The target is a putative DNA-binding protein of the MmcQ/YjbR family from Actinomycetes.

Target sequence: MDETVITRIREICLRLPEALEKPFGGHTSPAFRVRNKLFVMTSEDGLSMTFKAGPGVQEALVSDAPEQFFVPPYVGSKGWVGARLDVPQDWAEIADLIEDSYRLIAPRRLGASIVRPAG

Starting binder sequence: MSLNEEKFSPELRRLYRALKKKKNMSANEFMKLVRKIVPDPRKYPAAFAIYRVFKKELRAEEKKAKKKKQ

The predicted pose of the binder on its target:
Amino acid sequence: MDETVITRIREICLRLPEALEKPFGGHTSPAFRVRNKLFVMTSEDGLSMTFKAGPGVQEALVSDAPEQFFVPPYVGSKGWVGARLDVPQDWAEIADLIEDSYRLIAPRRLGASIVRPAG
Amino acid sequence: MSLNEEKFSPELRRLYRALKKKKNMSANEFMKLVRKIVPDPRKYPAAFAIYRVFKKELRAEEKKAKKKKQ
Repeated sequence: MDETVITRIREICLRLPEALEKPFGGHTSPAFRVRNKLFVMTSEDGLSMTFKAGPGVQEALVSDAPEQFFVPPYVGSKGWVGARLDVPQDWAEIADLIEDSYRLIAPRRLGASIVRPAG
Repeated sequence: MSLNEEKFSPELRRLYRALKKKKNMSANEFMKLVRKIVPDPRKYPAAFAIYRVFKKELRAEEKKAKKKKQ
């Protein structure tokens, strides 16, 4: 995987309030948490990342863009979405999806403190 | 915009107009609205495709406006 892609994911995740990089159980690949709960994980081979999505979003993304998004093993039944990192991605879209994952995982008052630019 | 509102079904037109009214709508918020308005889940991917195109075009428009200010 391209070092630039991982750096981009780190920048998106770590600008969020109280976000920390802490790998998941025995893995070395980057993973991102708020209050110790995962909101983004990267795969050990560096070819994908996963994020949490609300009802209906996983199905819609995977159906609309199966070349970009997939249902990940294990956490897919809980609404998480896999994004392929070895294909072109719209990084503004990925950043928005990561922020949405953060809002689903973080305590409500932390998610509400994120200021989005108007328009 | 490249989206053609005249070719949308009534449900898709409602969704498109909601996006124009709240341009910062998240994917989660949009799909909540889709689930309320669109009775057939098989049409959810088509609705979401409109959302993705809309957001892509909005970001492109904002980038052009930023360049003009510089």

All structures and binding outcomes here are predicted by a computational model of the interface, and none is measured.

## Mutant 1

The edits F48→W, R52→H and R59→V all fall in binder helix 3. In the starting design, F48 rests on target A60 and L61, R52 forms salt bridges with target D64 and E93, and R59 pairs with target D90 and D96.

The mutant is a far poorer predicted binder. It docks differently, with W48 against target V57 and A60, H52 beside target G56 and A60, and V59 disengaged. The arginines probably hold the helix in register over the acidic surface.

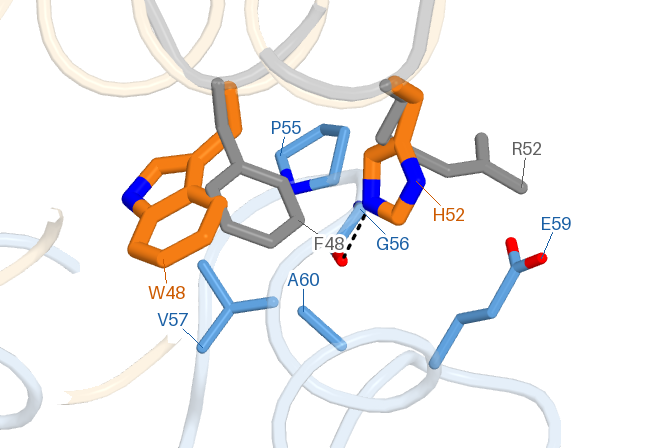
R52→H and F48→W near target G56, V57 and A60, with the old binder superposed on the new pose (old side chains gray, new ones orange, target residues blue). Here and below, any dashes link polar atoms that lie close in one sampled model; the text follows the consensus of the predictions, so the two can differ.

## Mutant 2

M31→N in helix 2 accompanies F48→V and A49→H in helix 3. M31 covers target G56, V57 and A60, F48 meets target A60 and L61, and A49 grazes target D64.

This combination underperforms in silico. H49 gains a hydrogen bond to target D64, but N31 makes no lasting contact and V48 trades target L61 for V57. Reduced nonpolar packing likely outweighs the new bond.

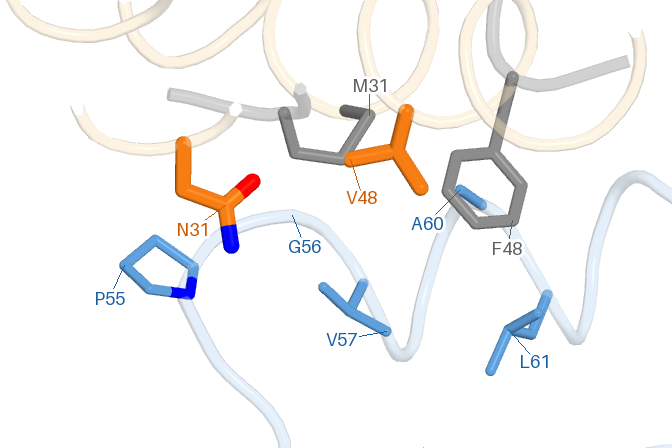
F48→V and M31→N beside target G56, V57, A60 and L61.

## Mutant 3

L12→Q alters a helix 1 residue with no stable target contact, while P45→T and K55→R alter helix 3. P45 lies against target S63, and K55 only just reaches target D96.

The result is a better predicted binder and becomes the parent sequence. R55 forms a salt bridge with target D96 and a hydrogen bond to the target A118 backbone, despite the like charge of target R116 nearby. T45 extends its packing to target D64, and binder L58 now meets target A118. Arginine's longer reach plausibly contributes, although no edit is tested alone.

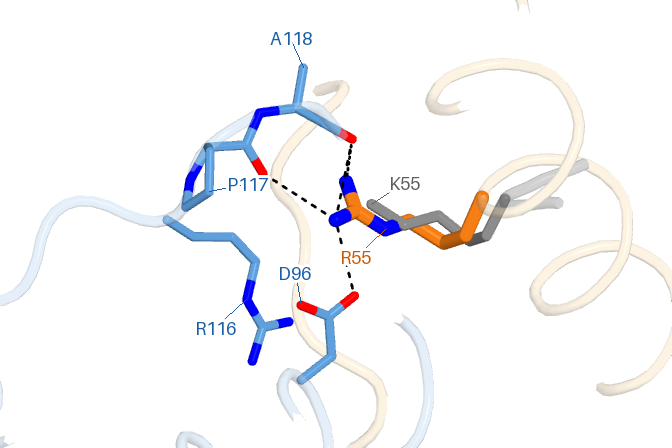
K55→R with target D96, R116, P117 and A118.

## Mutant 4

A27→G in helix 2 joins Y51→F and R52→G in helix 3. A27 touches target V57 and makes a backbone hydrogen bond to target D100. Y51 brushes target R116, and R52 bridges target D64 and E93.

In silico, the mutant underperforms severely, and no reliable binding mode emerges. Loss of the salt bridges and the tendency of glycine to loosen helices could both contribute.

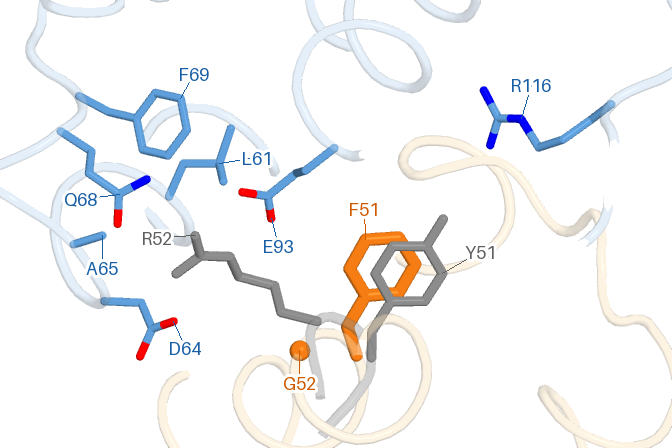
R52→G and Y51→F, superposed on the parent pose, near target D64, E93 and R116.

## Mutant 5

This mutant carries M31→V, R52→K and, farther along helix 3, L58→Y. M31 contacts target G56 and V57, R52 pairs with target D64 and E93, and L58 leans on target A118.

It is a much poorer predicted binder, although V31 and K52 keep the same partners. Y58 disengages, and binder R55 and R59 release A118 and G119 in the target's C-terminal tail. These changes do not readily explain so large a drop; lysine may be an incomplete substitute for arginine's broad guanidinium group.

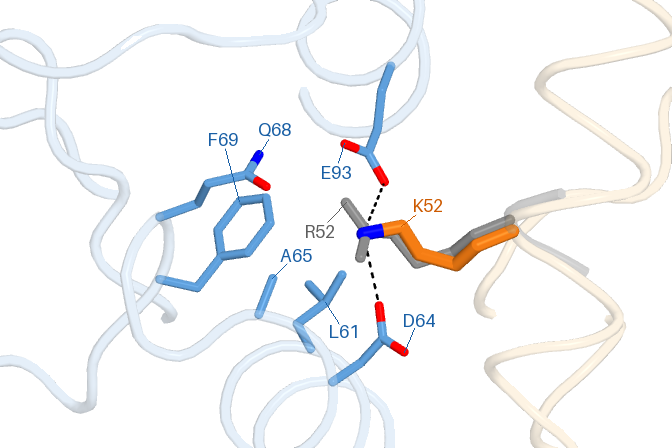
R52→K facing target D64, Q68 and E93.

## Mutant 6

R52→M, K56→I and L58→M are combined on helix 3. Besides the R52 salt bridges, they affect a marginal contact of K56 with target D90 and the packing of L58 against target A118.

The mutant underperforms by a wide margin in silico and cannot be placed with confidence. Removing two positive charges probably spoils the match to this acidic face.

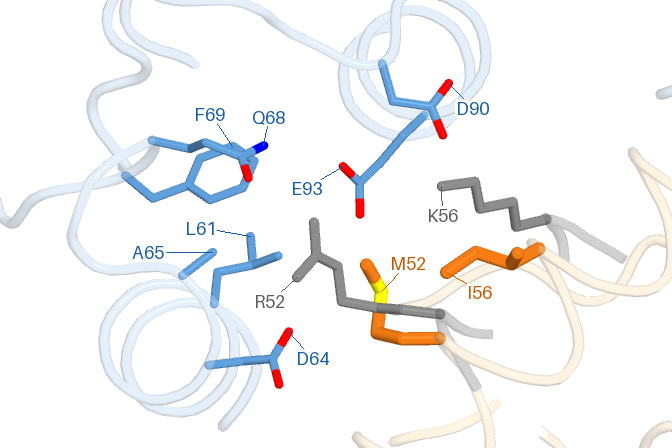
R52→M and K56→I with target D64, D90 and E93.

## Mutant 7

The edits are T45→Y, R52→H and R55→K. T45 sits on target S63 and D64, R52 pairs with target D64 and E93, and R55 engages target D96 and A118.

A far poorer predicted binder results, with no well-defined docking. Histidine is shorter than arginine and mostly neutral, so it is unlikely to sustain the salt bridges, though the other edits may also matter.

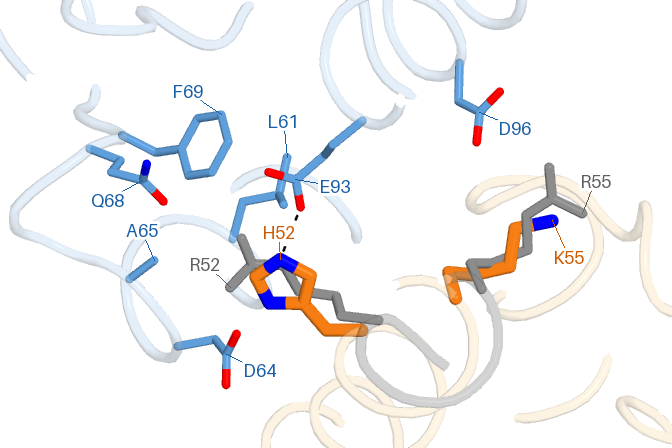
R52→H and R55→K near target D64, E93 and D96.

## Mutant 8

M25→V, in the loop before helix 2, comes with A49→L and R59→V. M25 and A49 lightly touch target R116 and D64, respectively. R59 bridges target D90 and D96 while lying along target A92, E93 and G119.

This set underperforms heavily in silico. V59 retains only target A92, and binder R55 and L58 lose target A118. L49 packs against target D64 and the binder loop gains hydrogen bonds, but these apparently cannot replace the salt bridges.

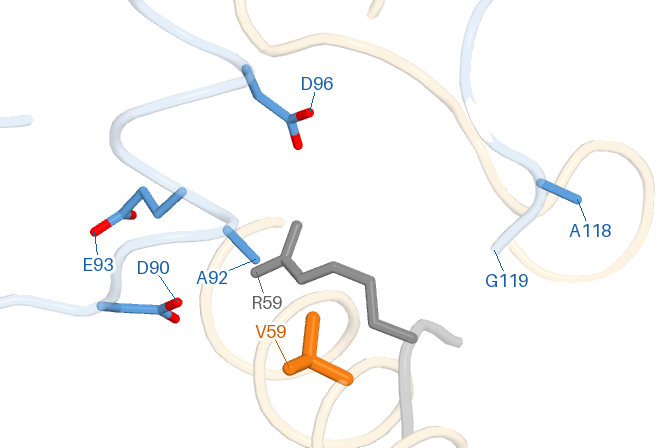
R59→V opposite target D90, A92, E93 and D96.

## Mutant 9

M25→K is combined with N28→D and R35→D in helix 2. M25 skims target R116, N28 hydrogen bonds to the target G54 backbone, and R35 rests on target P55.

The mutant is a much poorer predicted binder, and its placement is uncertain. Added carboxylates may be repelled by the acidic site, particularly with binder position 28 so near target D100.

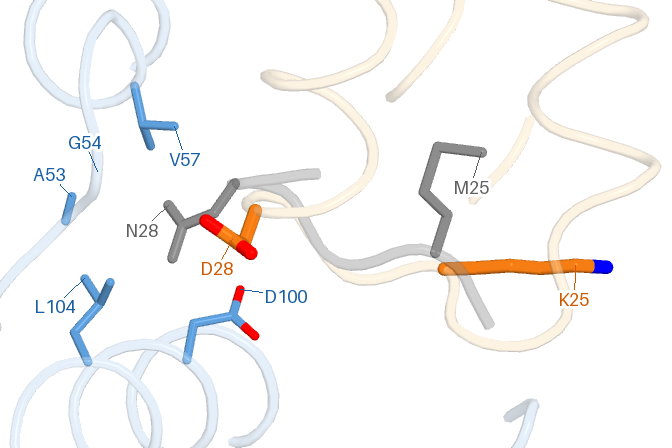
N28→D and M25→K, superposed on the parent pose, with target G54, D100 and L104.

## Mutant 10

Here the edits are A27→W, N28→Y and L58→M. A27 contacts target V57 and D100, N28 bonds to the target G54 backbone, and L58 touches target A118.

The parent sequence far outperforms this mutant in silico. W27 packs against target V57 and Y28 against target L104, but both positions lose their hydrogen bonds. Binder M31 leaves target G56 and V57, and binder K32 approaches the like-charged target R108. The large rings seem to displace helix 2.

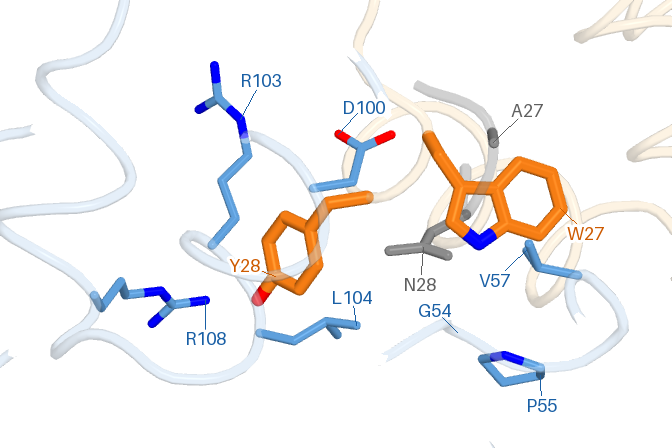
A27→W and N28→Y among target G54, V57, D100 and L104.

## Mutant 11

N24→Y in the binder loop joins T45→V and R52→M. N24 makes glancing contact with target R116, T45 covers target S63 and D64, and R52 bridges target D64 and E93.

The outcome is a far poorer predicted binder. Y24 packs against target R116 and V45 keeps its partners, but M52 merely lies against target E93, and contacts with target A118 and G119 disappear. Methionine's length is probably of little use without the charge.

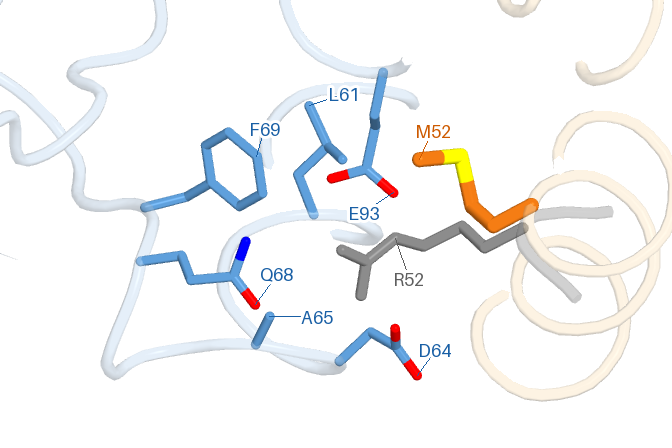
R52→M beside target D64, Q68 and E93.

## Mutant 12

Helix 3 receives R52→Q, L58→F and R59→H. R52 pairs with target D64 and E93, L58 meets target A118, and R59 pairs with target D90 and D96.

The mutant greatly underperforms in silico and yields no dependable complex. Polar side chains that are largely uncharged appear unable to stand in for the arginines.

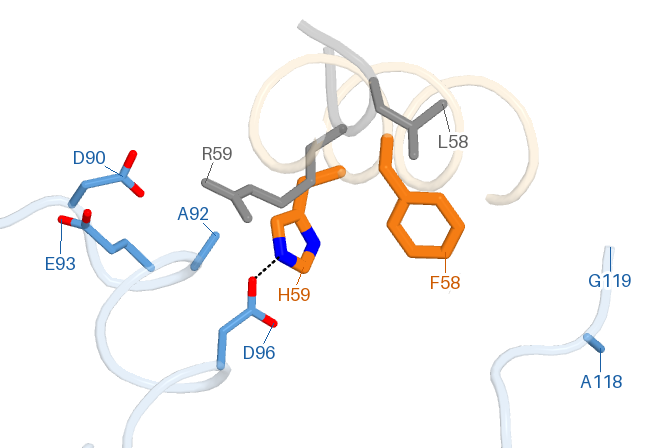
R59→H and L58→F near target D90, D96 and A118.

## Mutant 13

N28→S, F48→Y and R55→K are introduced together. N28 bonds to the target G54 backbone, F48 covers target A60 and L61, and R55 links to target D96 and A118.

In silico, the mutant is about level with the parent sequence, which is retained. S28 keeps the backbone bond and adds hydrogen bonds to target D100 and packing against target L104, while Y48 preserves its contacts. K55 scarcely reaches target D96, and contacts with target A118 and G119 lapse. The gains and losses may cancel.

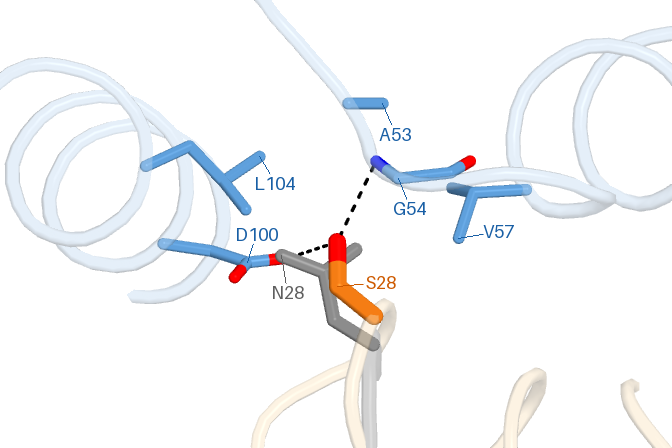
N28→S with target G54, D100 and L104.

## Mutant 14

S26→Y in the loop accompanies N28→H and F48→L. S26 grazes target D100 and R116, N28 bonds to target G54, and F48 rests on target A60 and L61.

This is a comparable predicted binder, and the parent sequence stays. Y26 spreads over target E99, D100, R103 and R116, H28 exchanges target G54 for D100 and L104, and L48 keeps the same partners. The added contacts bring no clear benefit, but the result suggests that position 48 does not need a ring.

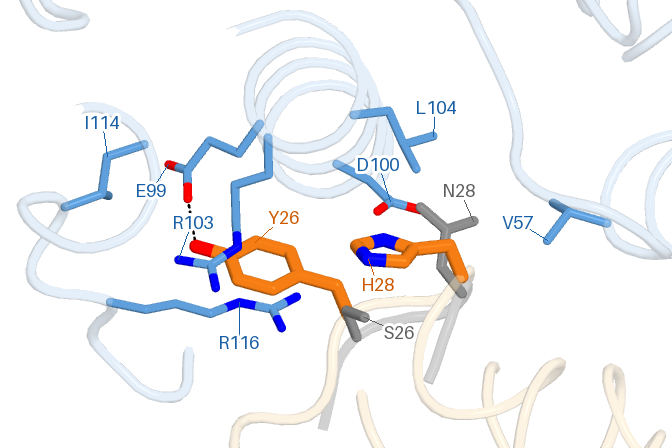
N28→H and S26→Y against target E99, D100, R103, L104 and R116.

## Mutant 15

The edits are K23→P in the loop, F48→I and L58→A. K23 has no persistent target contact, F48 touches target A60 and L61, and L58 meets target A118.

The mutant outperforms the parent sequence in silico and replaces it. P23 now packs against target A118, which A58 only brushes, and I48 contacts target A60 and D64. Binder M31 gains target A60, and binder T45 hydrogen bonds to target S63. Smaller side chains may let the helices settle, and proline may steady the loop, but their contributions cannot be separated.

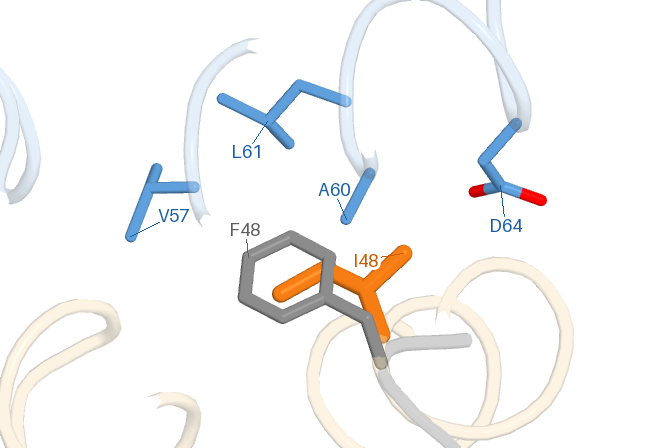
F48→I over target V57, A60, L61 and D64.

## Mutant 16

S26→Q and N28→F come with the reversion A58→L. S26 lightly touches target D100 and R116, N28 bonds to the target G54 backbone, and A58 skims target A118 and G119.

It proves a far poorer predicted binder. Q26 meets target D100 and R103, and F28 packs against target G54, P55 and L104 without the hydrogen bond. L58 finds no stable partner, and binder P23, R55 and R59 lose the target's tail. Added bulk may shift the binder off these contacts.

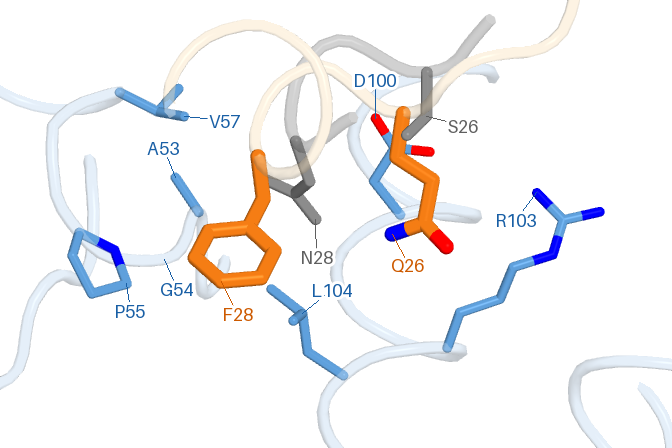
N28→F and S26→Q near target G54, P55, D100, R103 and L104.

## Mutant 17

This mutant combines N28→S, I48→Y and R59→K. N28 bonds to target G54, I48 sits on target A60 and D64, and R59 bridges target D90 and D96 while packing along target A92, E93 and G119.

It underperforms sharply in silico. S28 adds hydrogen bonds to target D100, and Y48 contacts target A60 and L61. K59 keeps target A92 and D96 but loses the rest. Since S28 and Y48 are tolerated in mutant 13, the shorter lysine is the likeliest cause, although the parent sequence differs.

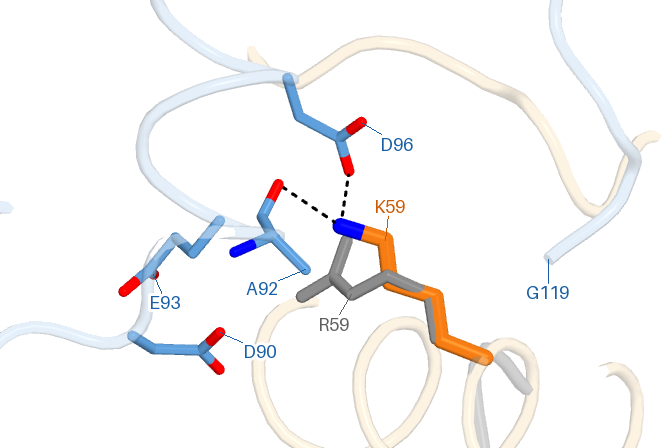
R59→K facing target D90, A92, E93 and D96.

## Mutant 18

The edits are N24→L, R35→Y and K56→Y. N24 now packs against target R116 and bonds to its backbone, R35 lies on target P55, and K56 grazes target D90.

The mutant is a poorer predicted binder. Y35 adds a hydrogen bond to the target G56 backbone, and Y56 remains peripheral. L24 keeps its packing but loses the bond, while binder P23 and R55 release target A118. A looser hold on the tail may be responsible, as may the reduced positive charge.

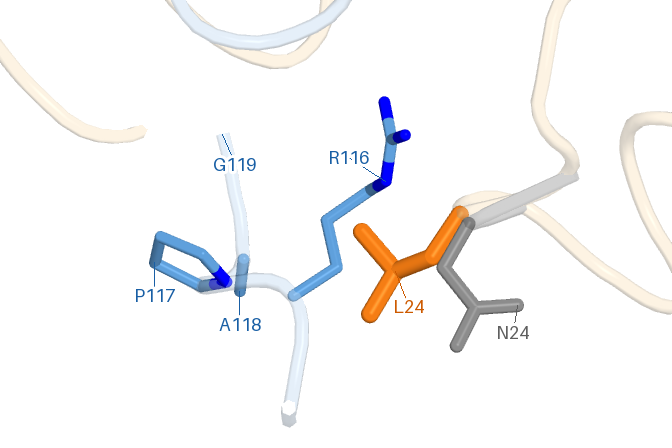
N24→L alongside target R116, P117, A118 and G119.

## Mutant 19

R52→V, R55→M and E62→R all lie on helix 3. R52 engages target D64, Q68 and E93, R55 engages target D96 and A118, and E62 touches target G119.

In silico, the mutant underperforms drastically, with no trustworthy docking. An arginine farther along the helix apparently cannot compensate for those removed opposite the target's carboxylates.

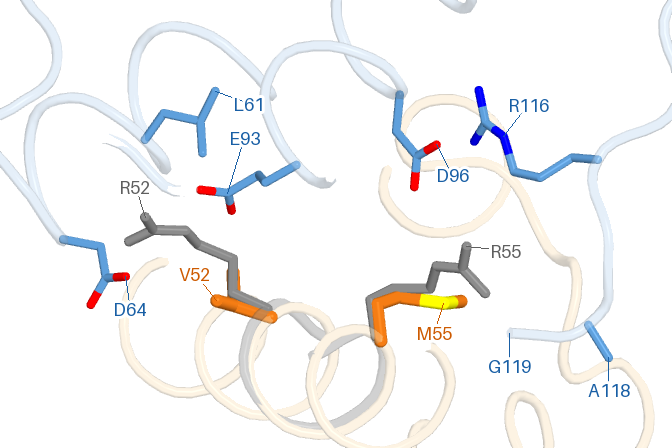
R52→V and R55→M, superposed on the parent pose, with target D64, E93, D96 and A118.

## Final design

Mutant 15 is the best overall and a far better predicted binder than the starting design. It carries L12→Q, K23→P, P45→T, F48→I, K55→R and L58→A, and its interface is modelled with confidence.

Final binder sequence: MSLNEEKFSPEQRRLYRALKKKPNMSANEFMKLVRKIVPDPRKYTAAIAIYRVFRKEARAEEKKAKKKKQ

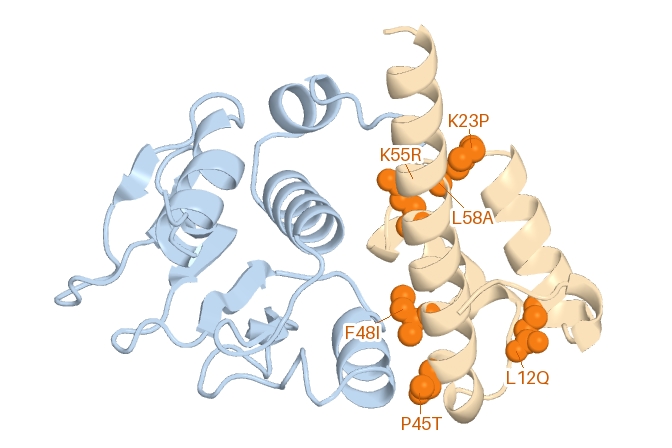
The final complex, with the target in pale blue, the binder in pale orange and side chains that differ from the start as orange spheres.

## What the predictions favor

Because the edits come in groups, the preferences of single positions are inferred. Most consistently, the predictions favor a row of arginines on helix 3: binder R52 against target D64 and E93, and binder R59 against target D90 and D96. Every mutant replacing either is a far poorer predicted binder, even with lysine. Binder R55, reaching target D96 and A118, appears useful but more replaceable.

Beside these charges, the target's G56, V57 and A60 patch suits medium-sized nonpolar side chains, such as binder M31 and I48, with binder T45 bonding to target S63 at the edge. The predictions also favor a small residue at binder position 27 and a neutral, hydrogen-bonding one at 28, near target G54 and D100. Binder P23 and N24 hold the target's tail, and alanine suffices at binder position 58.

The changes to avoid are loss of R52 or R59, added acidic residues on the contact face of helix 2, and large hydrophobic rings at binder positions 27 and 28.